Scientist: The target is cold-shock protein: MASTKGTIKRLVTAKGFGFIAAEDGSEYFFHQSACTSTPFDELREGQAVTFDKGQGPKGPRGENVRPA

The starting minibinder is: SNRSARDLMDEFNRVLDEFVDAVPAGEPTVRRLRRIARALARIVRALRRKHRRGEVSDRELRYAAVTAEYVRRYYLRFRRLAQ

Predicted complex (target, then binder):
């Protein structure tokens, strides 16, 4: 399954989470624990990222969030 | 009663803690996310009134309003997928 491209639209740094808008306009929550290869603290709003779409009862979320 | 801008921002951040507890740590429900989104929206309306009086900075209002909007969008998408 191909990774999804998106842009970080909101970072709530003190709470350790943010939101990504994918190219199709859909929006994903991500927690700092999803930043396995790049520290969360190095991400910036407006930054292009690649991520894997999460599924199931926990709702739409991003996993393995890293710079594009 | 008329709450201070600081009290409103503190409440906003406490409601964000509820969101973090609901989504990454647990299984959110439509009802729980609706309650959270509504609480953030009410606080943002109060912050806009304070902002018109010069009691809240542009930066504080933008932080709260934009964050609340993304939580609201997340709730609406979650609700749609749960149908």
């Amino acid at each position: 399954m191909a990774s999804t491209k998106g842009t970080i639209k909101r970072l709530v740094t003190a709470k350790g989470f943010g939101f990504i808008a994918a190219e199709d306009g859909s929006e994903y929550f991500f927690h700092q624990s999803a930043c396995t290869s790049t520290p969360f603290d190095e991400l910036r709003e407006g930054q292009a990222v690649t991520f894997d779409k999460g599924q199931g009862p926990k709702g739409p979320r991003g996993e393995n969030v890293r710079p594009a | 009663s008329n709450r201070s801008a600081r009290d409103l921002m503190d409440e906003f951040n406490r409601v964000l803690d509820e969101f973090v507890d609901a989504v990454p740590a647990g299984e959110p429900t439509v009802r729980r996310l609706r309650r959270i989104a509504r609480a953030l929206a009410r606080i943002v309306r109060a912050l806009r009134r304070k902002h018109r009086r010069g009691e809240v900075s542009d930066r504080e209002l933008r932080y709260a309003a934009v964050t609340a909007e993304y939580v609201r969008r997340y709730y609406l998408r979650f609700r749609r997928l749960a149908q």

Colleague: All structures and binding outcomes here are computed predictions, not measurements.

Scientist: The first trial is p.Tyr74Phe, in binder helix 3. Is it true that this variant and the starting design bind about equally?

Colleague: False; the variant is predicted to bind better and becomes the baseline. Tyr74 lies against target Phe19, Phe29 and Pro60 and hydrogen-bonds to the Lys58 backbone. Phe74 gives up that bond and meets target Phe29, Gly59 and Pro60. This largely nonpolar patch may suit a ring without a hydroxyl.

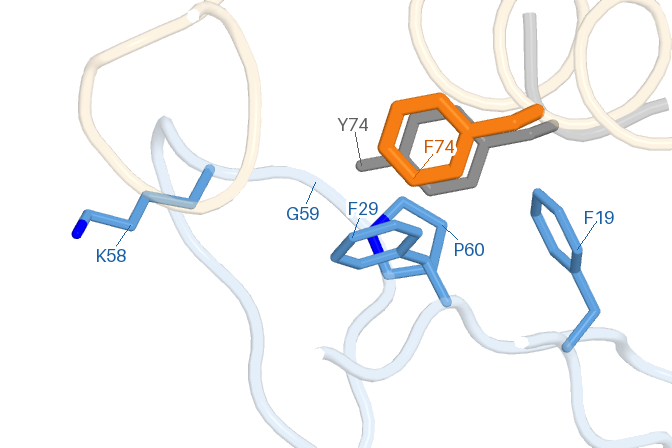
The p.Tyr74Phe swap, old side chain gray and new orange, with target Phe19, Phe29, Lys58, Gly59 and Pro60 in blue. Each close-up shows one of several predicted models, with close polar atoms joined by dashes; the description keeps to bonds found in a majority of the models.

Scientist: Predict the consequence of p.Pro24Val, in helix 1, for target engagement.

Colleague: Stronger predicted engagement, so the swap is kept. Valine retains proline's contacts with target Phe29 and His31 and adds a backbone hydrogen bond to Lys58. Removing proline's ring may let the backbone settle more favorably.

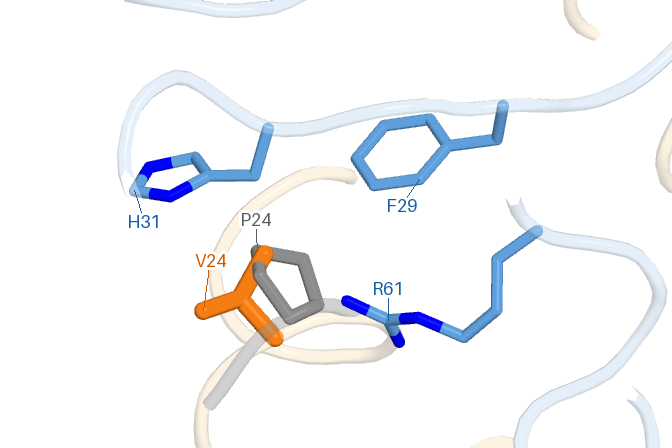
The p.Pro24Val swap with target Phe29, His31 and Arg61.

Scientist: Classify binding after p.Val66Glu, in helix 3, as increased, decreased or unchanged.

Colleague: About unchanged in the prediction, so the baseline keeps Val66. Both side chains touch target Arg10, and glutamate adds a salt bridge. The cost of drawing charges away from water may offset their attraction.

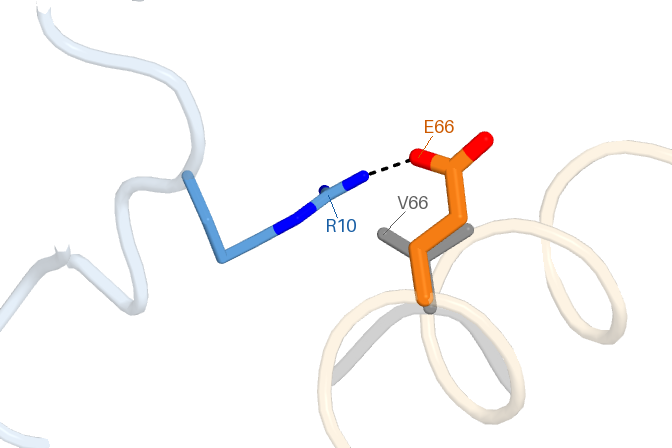
The p.Val66Glu swap with target Arg10.

Scientist: What would you expect from p.Phe19Ile in helix 1 together with p.Leu81Arg in helix 3?

Colleague: Expect weaker binding; neither is kept. Binder Phe19 reaches target Phe17, Phe19 and Phe29, whereas isoleucine reaches only Phe29. Leu81 grazes target Pro60, while Arg81 meets Gly59 and hydrogen-bonds to its backbone. Lost aromatic packing is a plausible cause, but the trial cannot separate the swaps.

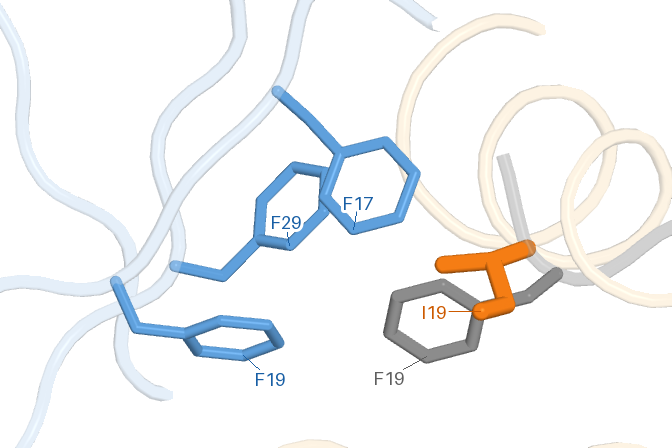
The binder's p.Phe19Ile swap with target Phe17, Phe19 and Phe29.

Scientist: True or false: p.Asp17Gly, in helix 1, binds about as well as the baseline?

Colleague: True, as modelled, and Asp17 stays. Glycine loses the salt bridge and nearly all contact with target Lys15. Binder Asn13 gains a backbone hydrogen bond to that lysine, though whether this compensates is unclear.

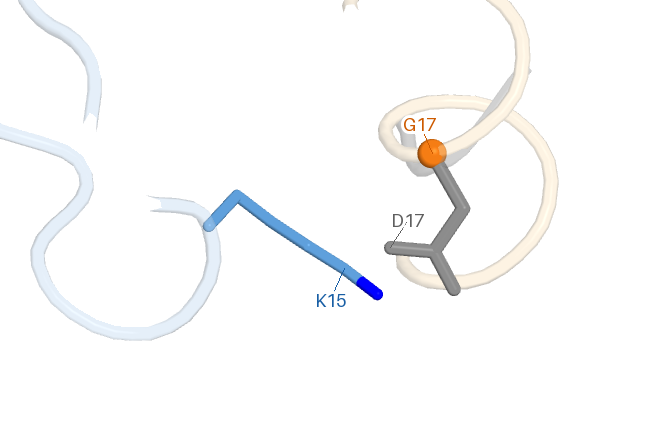
The p.Asp17Gly swap with target Lys15.

Scientist: What do you predict for p.Arg77Trp, in helix 3?

Colleague: Weaker predicted engagement, so Arg77 remains. Both residues rest against target Pro60, but only arginine hydrogen-bonds to the Glu27 backbone. The bulky ring apparently cannot make up for that polar link.

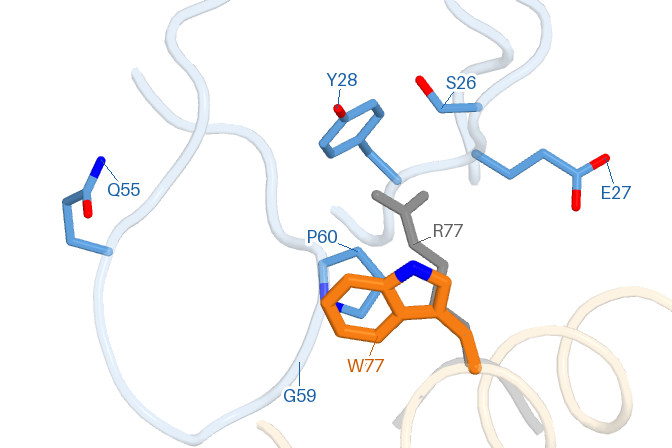
The p.Arg77Trp swap with target residues including Glu27 and Pro60.

Scientist: Does p.Thr67Phe, in helix 3, leave binding increased, decreased or unchanged?

Colleague: Computed binding is about unchanged, and Thr67 stays. Threonine only brushes target Arg10 and Val12; phenylalanine sits against both, plus Phe17 and Phe19. Other contacts shift, with binder Phe19 losing target Phe17, so the ring may redistribute packing more than improve it.

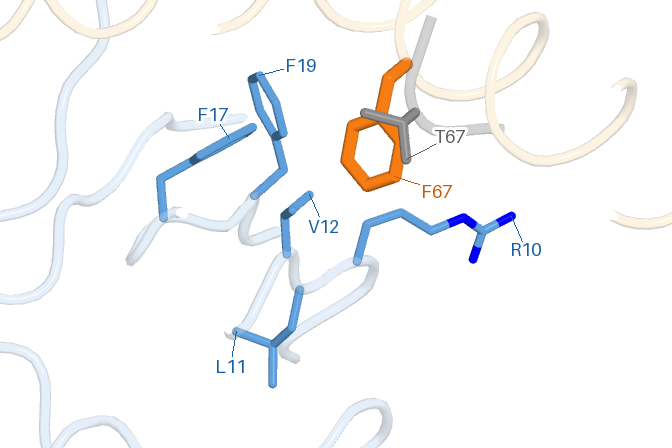
The p.Thr67Phe swap with target Arg10, Leu11, Val12, Phe17 and Phe19.

Scientist: What should I expect from p.Pro28Leu, in a loop, combined with p.Tyr70Phe in helix 3?

Colleague: Expect stronger binding; both join the baseline. Pro28 leans on target Lys58, while leucine only skims Pro57 through Gly59. Phe70 keeps tyrosine's contacts with target Lys9, Arg10, Phe19 and Glu27. Helix 1 contacts also change: binder Leu16 gains target Lys15 and Phe17, and binder Val20 gains target Phe29, although Val24's backbone bond and some other packing go. That rearrangement may help, but neither swap can take the credit alone.

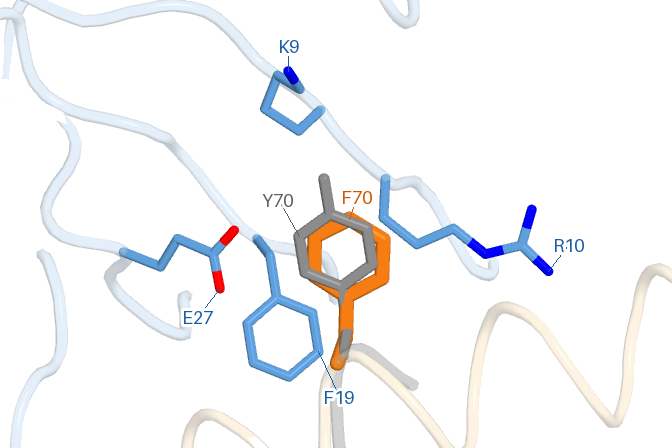
The p.Tyr70Phe swap with target Lys9, Arg10, Phe19 and Glu27.

Scientist: The p.Tyr63Asp variant, in helix 3, and this baseline bind about equally. True or false?

Colleague: True in the prediction, so Tyr63 stays. Aspartate preserves the backbone hydrogen bond to target Arg10 and adds a salt bridge, while binder Val66 loses contact with that arginine. The changes may cancel.

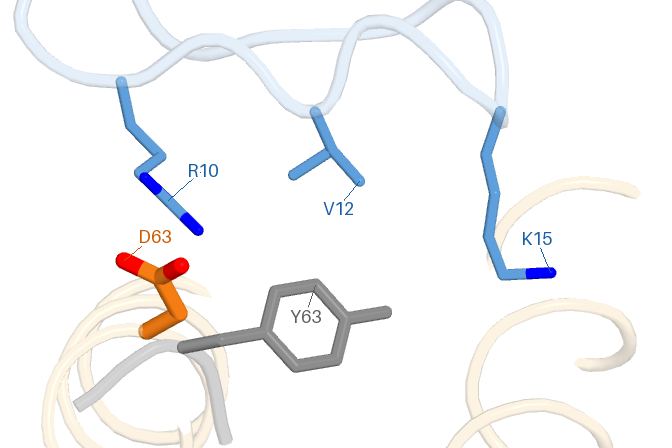
The p.Tyr63Asp swap with target Arg10, Val12 and Lys15.

Scientist: Predict the consequence of p.Asp17Gly on the current baseline.

Colleague: Far weaker predicted engagement, so Asp17 is retained. Again the salt bridge to target Lys15 goes and binder Asn13 gains a backbone bond. This time, binder Leu16 also loses target Lys15, and binder Tyr63 loses its bond to target Arg10. A swap tolerated earlier is now costly, perhaps because the rearranged interface depends more on Asp17.

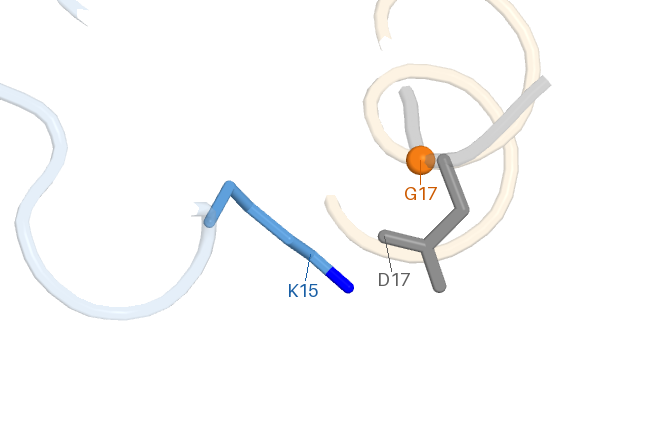
The p.Asp17Gly swap beside target Lys15.

Scientist: How would you classify the effect of p.Phe78Tyr, in helix 3?

Colleague: Predicted binding is about unchanged, and Phe78 stays. Either ring lies against target Gly59, and the added hydroxyl finds no steady partner on the target.

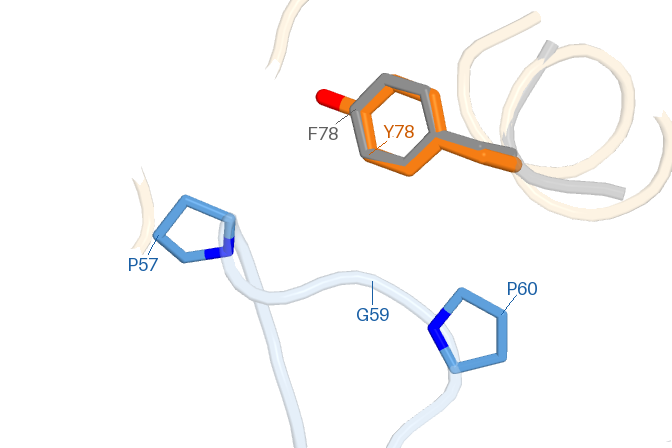
The p.Phe78Tyr swap with target Pro57, Gly59 and Pro60.

Scientist: What would you expect if p.Asp17His and p.Leu81Val were applied together?

Colleague: Expect much weaker binding; both are dropped. Histidine forfeits the salt bridge to target Lys15, and valine loses leucine's faint touch on target Pro60. Neither makes a steady target contact. The last glycine result points toward position 17, though this pair does not isolate it.

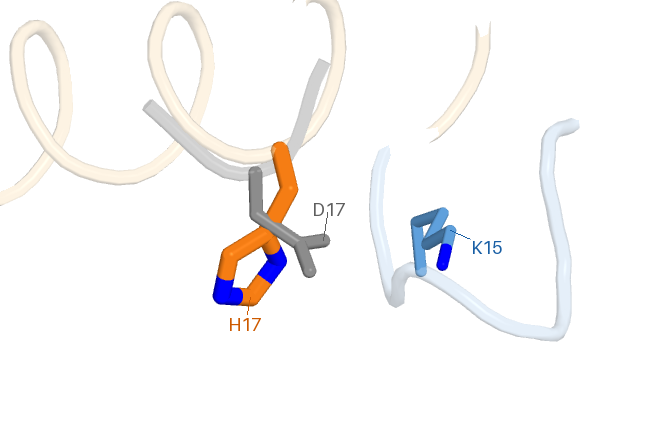
The p.Asp17His swap with target Lys15.

Scientist: Is it true that p.Phe74Leu binds about as well as the baseline?

Colleague: False; it is predicted to bind far worse, so Phe74 stays. Leucine still meets target Phe19, Phe29 and Pro60, and adds Tyr28. However, binder Phe19 loses target Phe19, and binder Val24 loses target Phe29. The flat ring may support the surrounding packing in a way a branched side chain cannot.

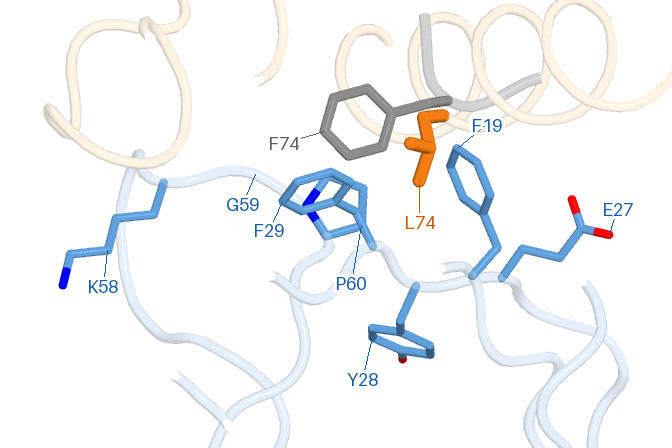
The p.Phe74Leu swap with target residues including Phe19, Tyr28, Phe29 and Pro60.

Scientist: What is your prediction for engagement with p.Asp17Glu?

Colleague: Far weaker predicted engagement, and the swap is discarded. Glutamate keeps the salt bridge to target Lys15, so charge alone is insufficient. As with glycine on this baseline, binder Leu16 loses target Lys15 and binder Tyr63 loses its backbone bond. Aspartate's shorter reach may set a spacing that suits those contacts.

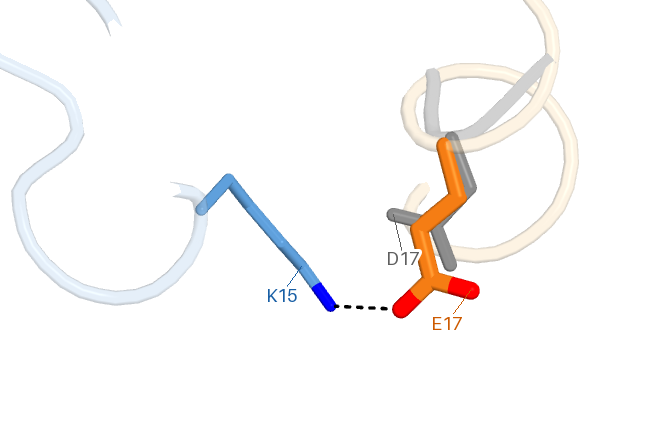
The p.Asp17Glu swap with target Lys15.

Scientist: Classify p.His51Asn, in helix 2, paired with p.Tyr63Asp: increased, decreased or unchanged?

Colleague: Modelled binding is about unchanged, so the baseline stands. Neither residue at position 51 steadily touches the target. Asp63 again keeps the backbone bond and adds a salt bridge to target Arg10, while binder Val66 loses its contact there.

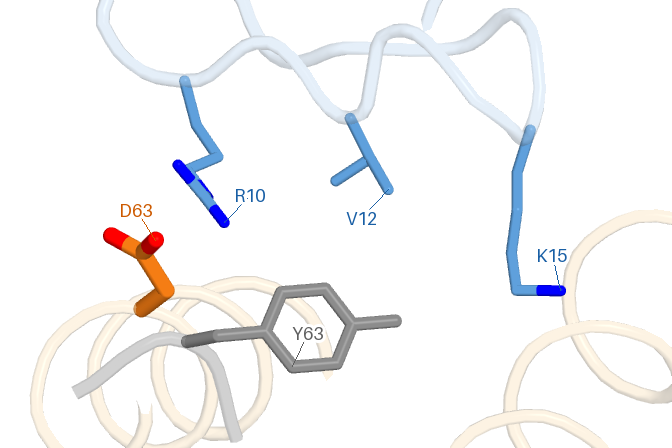
The p.Tyr63Asp swap beside target Arg10, Val12 and Lys15.

Scientist: What would you expect from p.Asn13Asp, in helix 1, with p.Tyr63Ile?

Colleague: Expect much weaker binding; neither is adopted. Asp13 keeps asparagine's contact with target Lys15 and adds a salt bridge, but Ile63 loses the backbone bond to target Arg10. Binder Phe19 and Phe74 both lose target Phe19. Those losses may outweigh the new bridge, though either swap could be responsible.

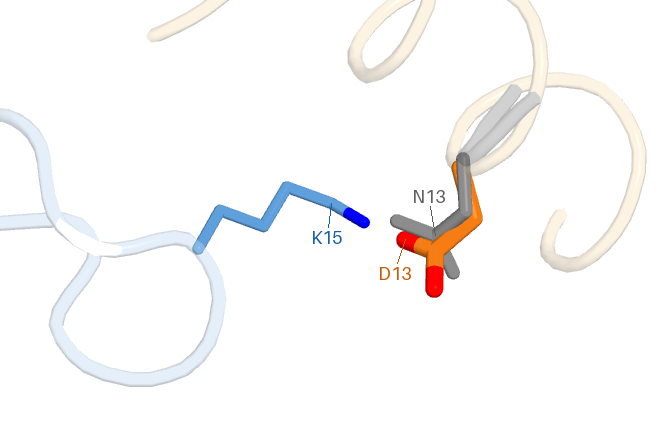
The p.Asn13Asp swap with target Lys15.

Scientist: True or false: p.Leu16Val, in helix 1, plus p.Phe74His binds about as well as the baseline?

Colleague: False; predicted binding is far worse, and both are dropped. Leu16 spans target Lys15 and Phe17, but valine reaches only Phe17. His74 keeps target Pro60 and loses Phe19 and Phe29. A shorter side chain and a more polar ring could each erode the hydrophobic packing.

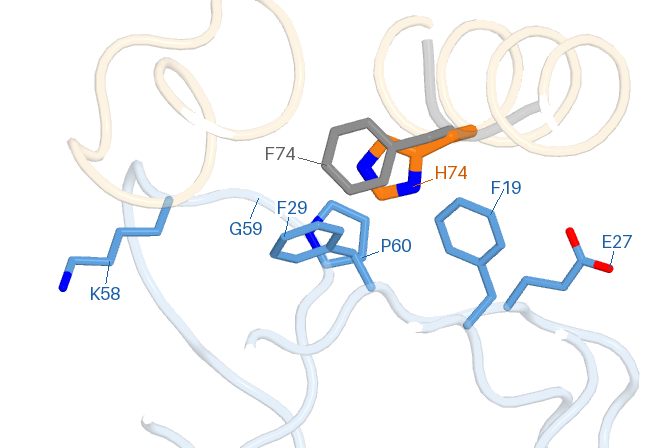
The p.Phe74His swap with target residues including Phe19, Phe29 and Pro60.

Scientist: Predict the consequence of p.Glu60Thr with p.Tyr63Asp, both in helix 3.

Colleague: No real change in predicted engagement, so neither is kept. Binder position 60 has no steady target contact before or after. Asp63 holds the backbone bond to target Arg10, here without a salt bridge, and binder Val66 again loses that arginine.

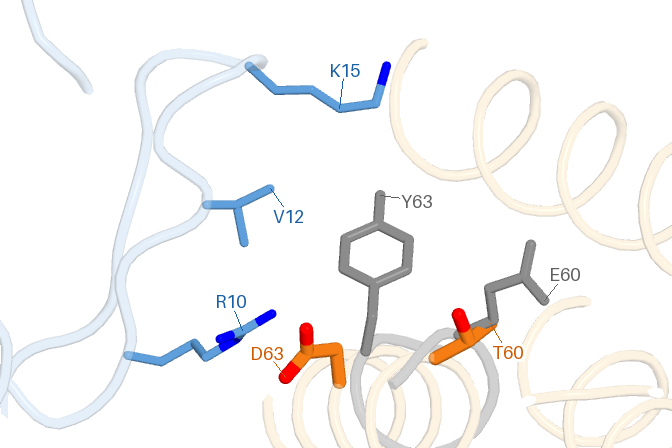
The p.Tyr63Asp and p.Glu60Thr swaps with target Arg10, Val12 and Lys15.

Scientist: Is binding increased, decreased or unchanged by p.Arg3Leu, in a loop, with p.Tyr63Asp?

Colleague: About unchanged as computed, and the baseline holds. Neither Arg3 nor Leu3 steadily contacts the target. Asp63 makes both the backbone bond and the salt bridge to target Arg10, and Val66's contact goes. Similar outcomes with and without the bridge suggest it adds little.

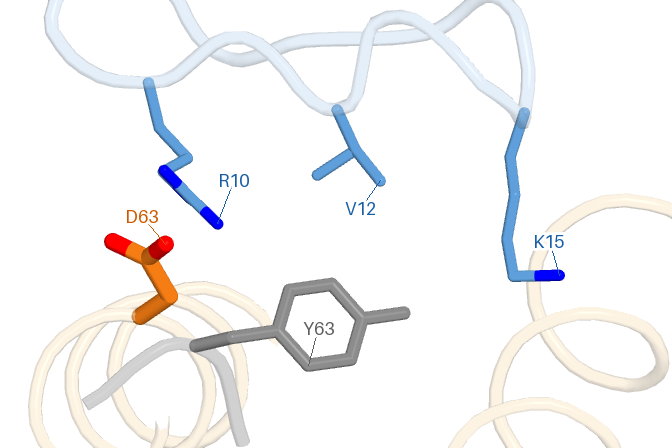
The p.Tyr63Asp swap alongside target Arg10, Val12 and Lys15.

Scientist: Which design is best overall?

Colleague: The one carrying p.Pro24Val, p.Pro28Leu, p.Tyr70Phe and p.Tyr74Phe. It is predicted to bind far better than the start, with a confidently modelled interface. Its sequence is: SNRSARDLMDEFNRVLDEFVDAVVAGELTVRRLRRIARALARIVRALRRKHRRGEVSDRELRYAAVTAEFVRRFYLRFRRLAQ

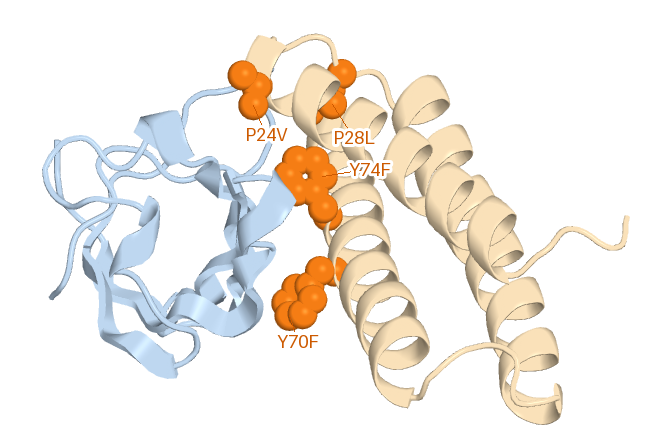
The final complex, target pale blue and binder pale orange, with side chains that differ from the start as orange spheres.

Scientist: What does this target want from a binder?

Colleague: The predictions favor nonpolar cover for target Phe17, Phe19 and Phe29, supplied by binder Leu16, Phe19, Val20, Val23 and Val24 in helix 1, and Phe70 and Phe74 in helix 3. Phenylalanine beats tyrosine and leucine at 74, and valine beats proline at 24. Leu28 and Phe70 are supported only as a pair.

Around that core, they favor Asp17 opposite target Lys15, and arginine over tryptophan at 77. Binder Arg73 also pairs with target Glu27, though no swap tests it. Position 63 accepts tyrosine or aspartate, both preserving the backbone bond to target Arg10, and 78 accepts phenylalanine or tyrosine.

Extra salt bridges to target Arg10 bring no clear predicted gain. The predictions argue against thinning the aromatic core or, in the final interface, replacing Asp17, even with glutamate.